User: How does this starting nanobody sit on its target, a bacterial esterase?

Target: MKITNHTNYIRFMEEARSDYLEQINWPYDKLEEAGVISPVVAVSCKYKKTTSYPDLIKIITSVSKVSRAKLTLSYTMTVAEELVCTAESSHCFLDDNGKIVDIKTKMPKFYQTLQQLKKEA

Starting binder: EVQLVESGGGVVQPGGSLRLSCAASGFTLSLHPTYWYRQAAGIERELIASIKASGSTYYVDSVKGRFTISRDNSENTMYLQMNSLRAEDTGLYYCARTVGRSYGYGEENLYWGQGTLVTVSS

Modelled complex:
Amino acid sequence: MKITNHTNYIRFMEEARSDYLEQINWPYDKLEEAGVISPVVAVSCKYKKTTSYPDLIKIITSVSKVSRAKLTLSYTMTVAEELVCTAESSHCFLDDNGKIVDIKTKMPKFYQTLQQLKKEA
Amino acid sequence: EVQLVESGGGVVQPGGSLRLSCAASGFTLSLHPTYWYRQAAGIERELIASIKASGSTYYVDSVKGRFTISRDNSENTMYLQMNSLRAEDTGLYYCARTVGRSYGYGEENLYWGQGTLVTVSS
Repeated sequence: MKITNHTNYIRFMEEARSDYLEQINWPYDKLEEAGVISPVVAVSCKYKKTTSYPDLIKIITSVSKVSRAKLTLSYTMTVAEELVCTAESSHCFLDDNGKIVDIKTKMPKFYQTLQQLKKEA
Repeated sequence: EVQLVESGGGVVQPGGSLRLSCAASGFTLSLHPTYWYRQAAGIERELIASIKASGSTYYVDSVKGRFTISRDNSENTMYLQMNSLRAEDTGLYYCARTVGRSYGYGEENLYWGQGTLVTVSS
């Protein structure tokens, strides 16, 4: 099997999201310590070109939308500087009881960081 | 646009000190992992120090105890304080910021500054 299965792009996004949050000092473990989880609500992918093993896929993650209850990340994926996929994922925030969390109130520094990163995007 | 501009390089005798600056624009420096690399003539760039968004620092063994990475968030500037300089520290010094991550067989991709030259000679 030489051609990348499209479900692998979803796995790549999950890994990119985890790395992005760690890089900005808000890893998933830090959210959990505050009693917050952030499940995926929606994912979309637009495949431009096929990729295959052993392609080196570069993924640039950025914050596209931020609200009190939702985070949308966008992903740009290239191989040798050619665009191969664009994607988005949307995430809500829940407490231990599964209730929607207002992150501006519950995690104000996290919310502030996301707002600044959106401005950079 | 993301820009990194290094300054503070120069000629110094062994045992001397220099402080390098990396002025960032187009992004908030403290929200991203940032790095110092150096490149001696004819050699690939090598990582020498980094600072994570958390503030955690890393140094390669050859500079530990002699170099200190820091940042001033109000000036959006990262620094490298270099003490007890040696001839082997001679090279172009670059600051860098993450761009994205490579997957499959990935390497970190970085935005680079233009470099500042440090020459350690007697």

Reply: The structures, and every verdict on binding, are computed rather than measured. Numbering runs sequentially along each chain, without an antibody scheme.

In the binder's CDR1, Phe27, Thr28 and His32 gather around target Glu120, Leu31 lies against target Gln116 and Leu117, and Pro33 meets target Gln23. In CDR2, Ala53 and Ser54 rest on target Ile24 and Asn25. CDR3 runs alongside a target strand, with Arg101 and Tyr103 making backbone-to-backbone hydrogen bonds to target Ile59 and Ile57. Arg101 also forms a salt bridge with target Asp19.

User: Does the swap Val99Ile give this binder better predicted affinity?

Reply: No, about equal, so the start remains the best design so far. This CDR3 side chain shifts from target Ile60 to Lys58, and binder Tyr105 loses contact with target Pro54. The extra carbon seems merely to redistribute the packing.

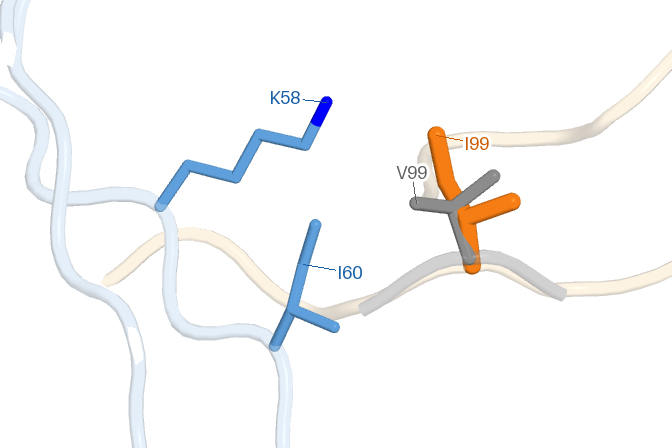
Val99Ile is shown with the old side chain in gray, the new one in orange, and target Lys58 and Ile60 in blue. Only one of the repeated predictions is pictured each time, with dashes for its possible hydrogen bonds; only those that persist from model to model count as bonds in the text.

User: What is your estimate of how Lys52Phe affects binding?

Reply: It weakens it, by this estimate. Binder Lys52, in CDR2, has no lasting target contact, yet with phenylalanine there the binder cannot be placed reliably. The contacts do not explain the loss.

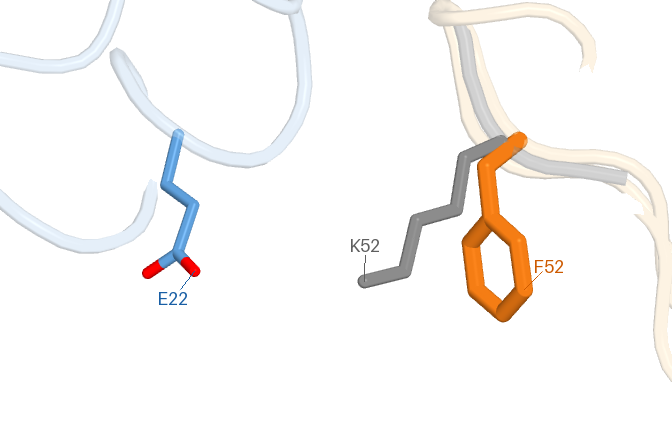
Lys52Phe is shown near target Glu22.

User: Is the Glu107Phe candidate predicted to be a stronger binder?

Reply: No, equivalent, and it is not kept. Both side chains only graze target Leu56, so the ring apparently finds little to cover from this CDR3 position. Binder Tyr103 gains contact with target Phe12, without evident benefit.

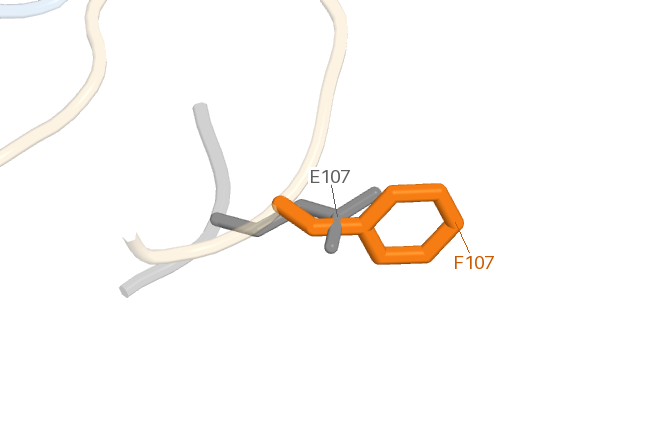
Glu107Phe is shown with no target residue close enough to draw.

User: Does Gly100Ala leave the modelled affinity intact?

Reply: No, modelled affinity drops. Binder Gly100 brushes target Ile59, right beside the CDR3 backbone pairing, and the alanine candidate has no dependable pose. This stretch may need a backbone shape that glycine adopts more easily.

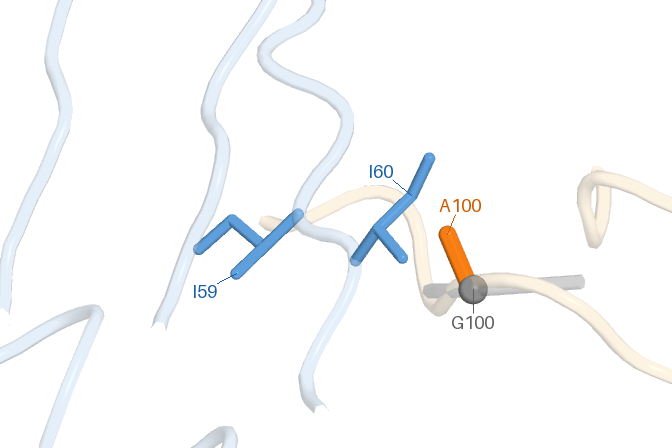
Gly100Ala appears beside target Ile59 and Ile60.

User: Does Leu31Asn improve the computed affinity?

Reply: No, it comes out poorer. Binder Leu31 covers Gln116 and Leu117 on a target helix, whereas asparagine leaves the binder's placement uncertain. A polar amide is probably a poor substitute on that greasy patch.

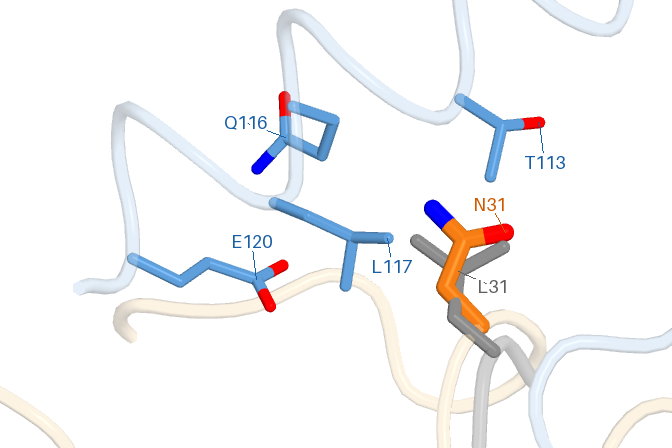
Leu31Asn is drawn with target Thr113, Gln116, Leu117 and Glu120.

User: Would you expect Ala53Leu to strengthen, weaken or preserve binding?

Reply: It is expected to weaken it. The methyl group of binder Ala53 sits against target Ile24, and no convincing arrangement emerges with leucine. There may be too little room for a larger group, even a hydrophobic one.

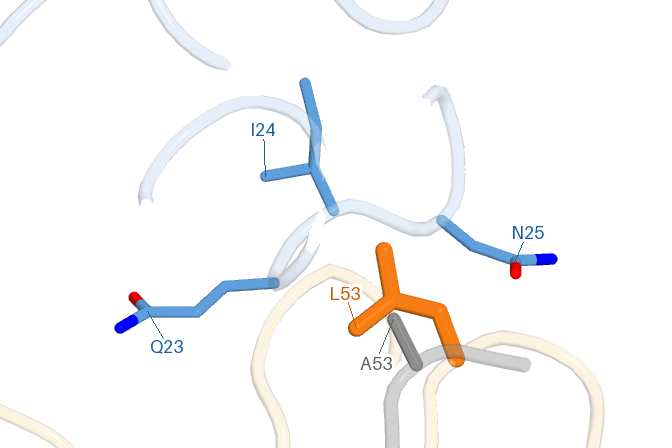
Ala53Leu is shown with target Gln23, Ile24 and Asn25.

User: Is Gly104Ala a stronger binder in the predictions?

Reply: No, it is predicted to be equivalent, so glycine stays. Binder Gly104 skims target Asp55, while alanine rests on target Leu56. This CDR3 position accepts a methyl group but seems to gain nothing from it.

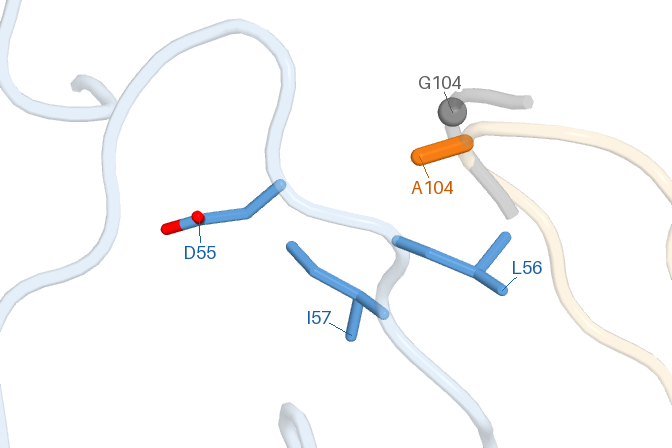
Gly104Ala appears alongside target Asp55, Leu56 and Ile57.

User: Does predicted affinity hold up under Ala53Arg?

Reply: No, it falls. Alanine's contact with target Ile24 gives way to an uncertain pose. Arginine and leucine differ in chemistry but are both bulky, which suggests that size is the problem here.

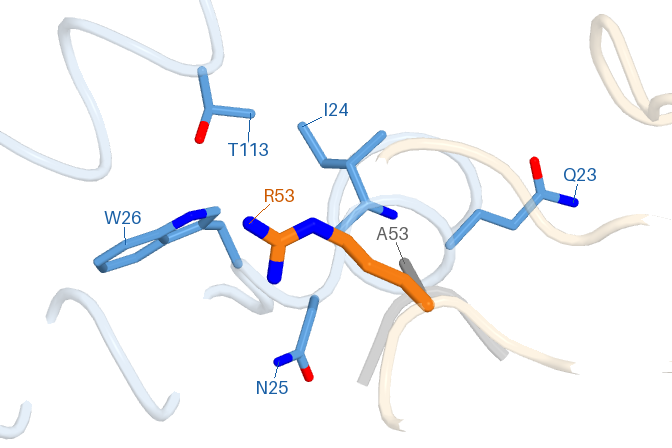
Ala53Arg is drawn among target Gln23, Ile24, Asn25, Trp26 and Thr113.

User: Does Ser102His give better modelled affinity than the best design so far?

Reply: No, poorer. Binder Ser102 leans on target Leu56, between the two residues that pair with the target backbone. A histidine ring might disturb that pairing, though the candidate's pose is too doubtful to tell.

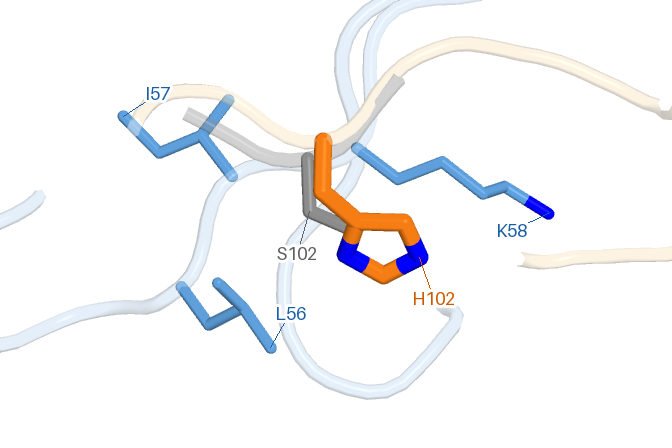
Ser102His is shown beside target Leu56, Ile57 and Lys58.

User: What is your best estimate for Thr98Leu?

Reply: It strengthens binding, by this estimate, and is carried forward. Binder Thr98, at the start of CDR3, hardly reaches target Gln23, whereas leucine settles against it. The longer nonpolar side chain plausibly fills a gap, outweighing the contact that binder Ser102 loses with target Leu56.

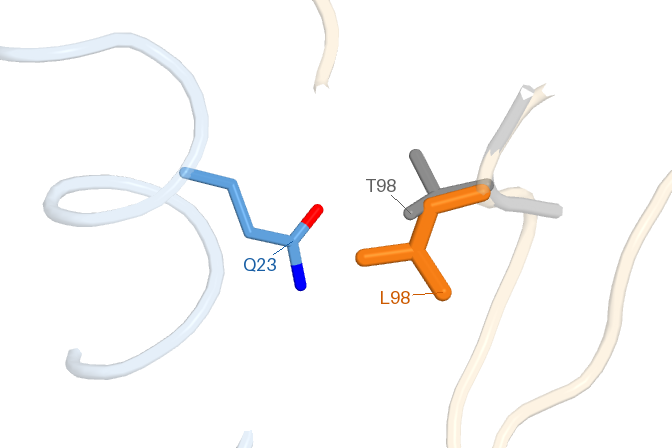
Thr98Leu is shown next to target Gln23.

User: Is the candidate that adds Tyr105Ser predicted to bind more strongly?

Reply: Yes, far more strongly, and it becomes the best design so far. With Leu98 in place, binder Tyr105 lies on target Pro54 and Leu56. Serine only brushes Leu56, and binder Val99 also leaves target Ile60. These lost contacts do not explain the gain; perhaps the large ring hinders how CDR3 settles against the target loop.

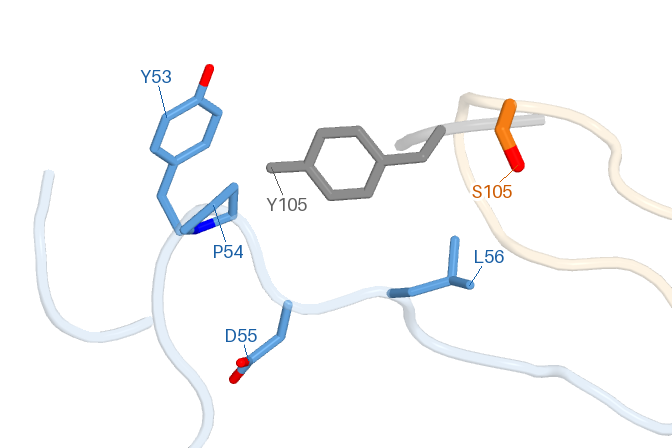
Tyr105Ser appears with target Tyr53, Pro54, Asp55 and Leu56.

User: Does Leu98Ala leave that design's computed affinity intact?

Reply: No, computed affinity drops sharply, so leucine stays. Alanine loses the contact with target Gln23. Binder Tyr103 gains packing against target Ala16 and Ile59 and a hydrogen bond to target Asp19, but these do not compensate. As with threonine, the side chain at 98 seems too short.

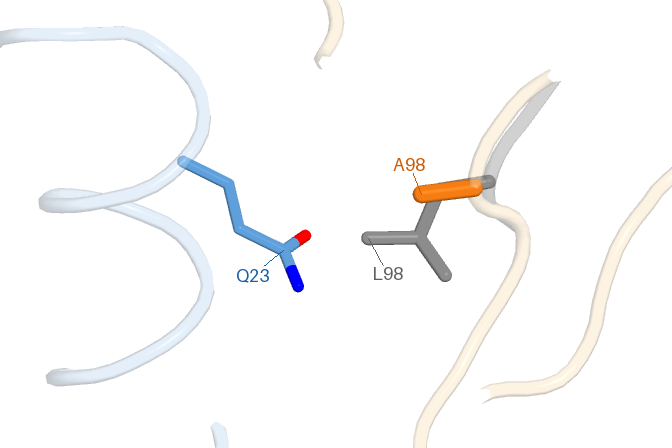
Leu98Ala is drawn beside target Gln23.

User: Does Gly100Leu bring better predicted affinity?

Reply: No, far poorer. Leucine presses against target Ile59 and Ile60, which glycine only skims, and binder Val99 and Tyr103 gain contacts too, so contacts alone do not account for it. Since alanine also does worse, a side chain here may strain the loop.

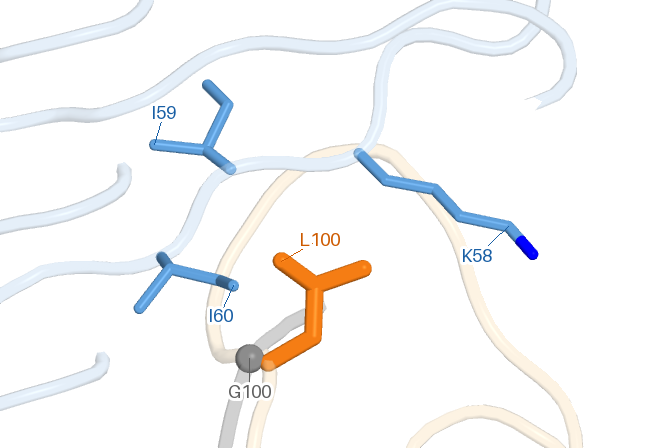
Gly100Leu is shown with target Lys58, Ile59 and Ile60.

User: How do you expect Pro33Ala to affect binding?

Reply: The prediction is weaker binding. Binder Pro33 rests on target Gln23, while alanine has no consistent partner. At target Glu120, binder His32 loses its packing as binder Thr28 gains a hydrogen bond. Proline's ring may both supply contact and hold CDR1 in shape.

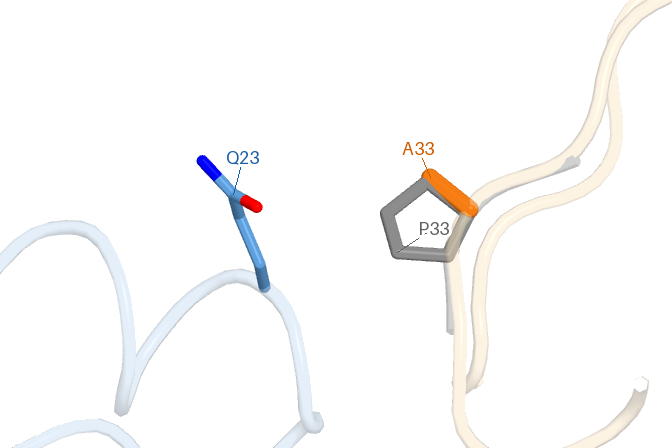
Pro33Ala appears next to target Gln23.

User: Is Arg101His modelled as a stronger binder than the best design so far?

Reply: No, as a much weaker one. Histidine keeps the backbone bond to target Ile59, touches target Glu15 and Ala16, and hydrogen-bonds to target Asp19, but the salt bridge is gone. Being mostly uncharged, it probably cannot replace arginine against this acidic helix face.

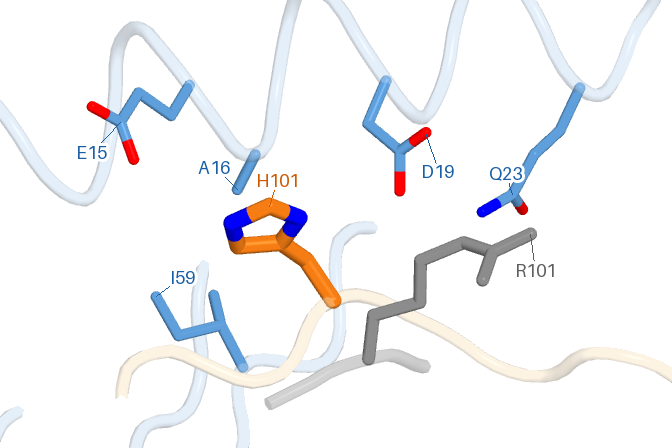
Arg101His is drawn with target Glu15, Ala16, Asp19, Gln23 and Ile59.

User: Does Arg101Ser preserve the predicted affinity?

Reply: No, it falls steeply. Serine also keeps the backbone bond to target Ile59 and hydrogen-bonds to target Asp19, while losing arginine's packing and salt bridge. Both swaps suggest that a hydrogen bond cannot stand in for a long, positively charged side chain.

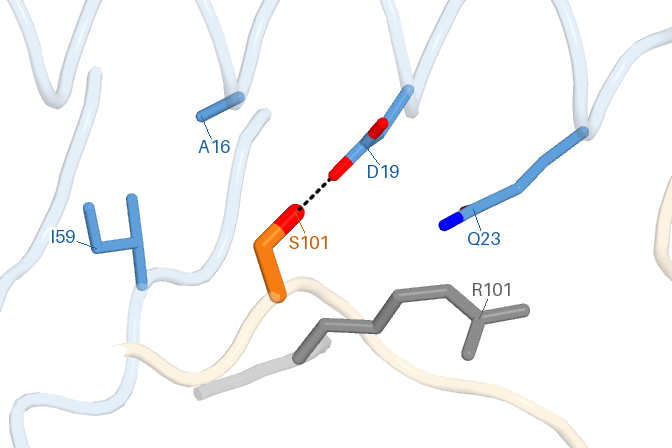
Arg101Ser is shown among target Ala16, Asp19, Gln23 and Ile59.

User: With Leu98 and Ser105 now in the binder, does Leu31Asn give better computed affinity?

Reply: No, far poorer. Leucine's packing against target Gln116 and Leu117 is replaced by glancing contact with target Gln23, Ile24, Thr113 and Gln116. Binder Val99 regains target Ile60, to no avail. The swap loses in both settings, supporting a need for hydrophobic bulk here.

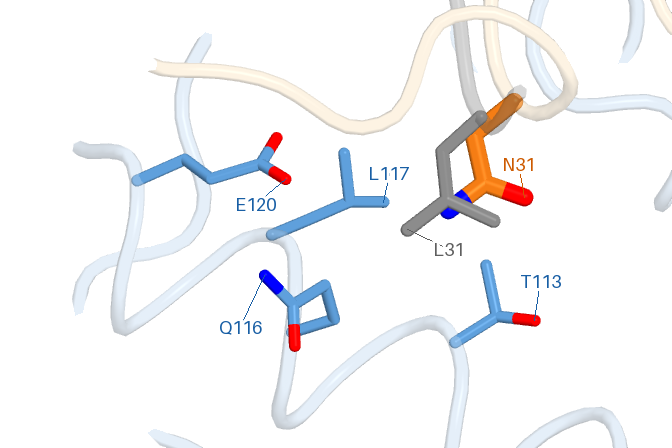
Leu31Asn appears with target Thr113, Gln116, Leu117 and Glu120.

User: By your estimate, does His32Tyr strengthen, weaken or preserve binding?

Reply: It weakens it greatly, by this estimate. Binder His32 both hydrogen-bonds to and lies against target Glu120. Tyrosine meets target Leu117 instead, and binder Phe27 loses contact with Glu120, although binder Thr28 gains a hydrogen bond there. The larger ring seems to disrupt the cluster around that glutamate.

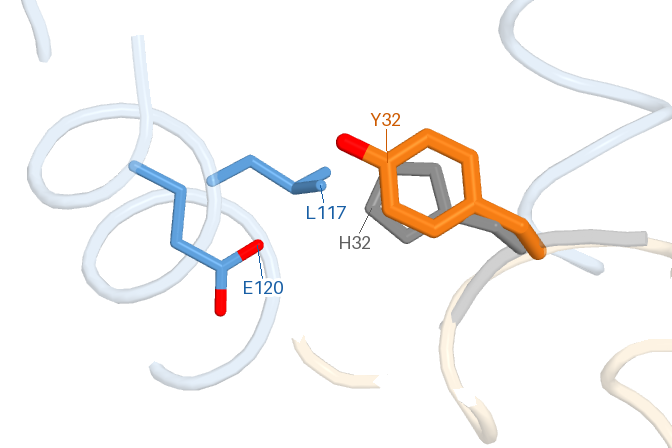
His32Tyr is drawn beside target Leu117 and Glu120.

User: Which design is best overall?

Reply: The one carrying Thr98Leu + Tyr105Ser. It is predicted to bind far better than the start, with moderate confidence in its modelled interface.

Its sequence: EVQLVESGGGVVQPGGSLRLSCAASGFTLSLHPTYWYRQAAGIERELIASIKASGSTYYVDSVKGRFTISRDNSENTMYLQMNSLRAEDTGLYYCARLVGRSYGSGEENLYWGQGTLVTVSS

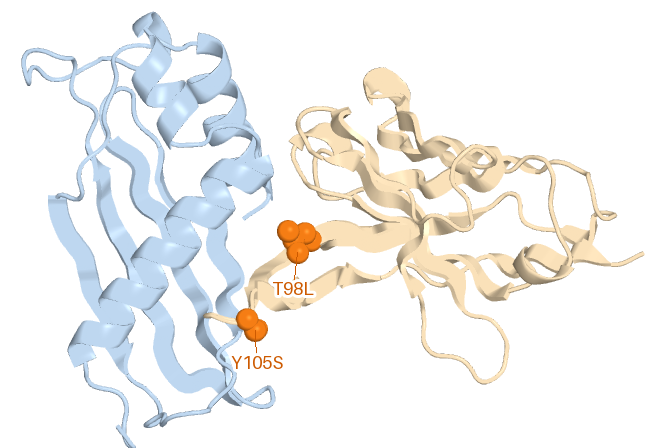
The whole final complex shows the target in pale blue and the binder in pale orange, with the Thr98Leu + Tyr105Ser side chains as orange spheres.

User: What does this target want from a binder?

Reply: The predictions favor a CDR3 that pairs its backbone with target Ile57 and Ile59 and presents Arg101 to target Asp19. Binder Tyr103 joins that pairing and, in the best design, meets target Arg11, Phe12 and Glu15, though no swap tests it. They also favor a side chain with leucine's reach at binder position 98, against target Gln23, along with glycine at 100 and a small serine at 105.

In CDR1, they favor hydrophobic Leu31 against target Gln116 and Leu117, His32 bonded to target Glu120, and Pro33 against target Gln23.

They argue against bulk at binder position 53, phenylalanine at 52, histidine at 102 and loss of the charge at 101, while the swaps tried at 99, 104 and 107 make little difference. Extra contact alone is a poor guide: leucine adds packing at both 98 and 100, yet improves predicted binding only at 98.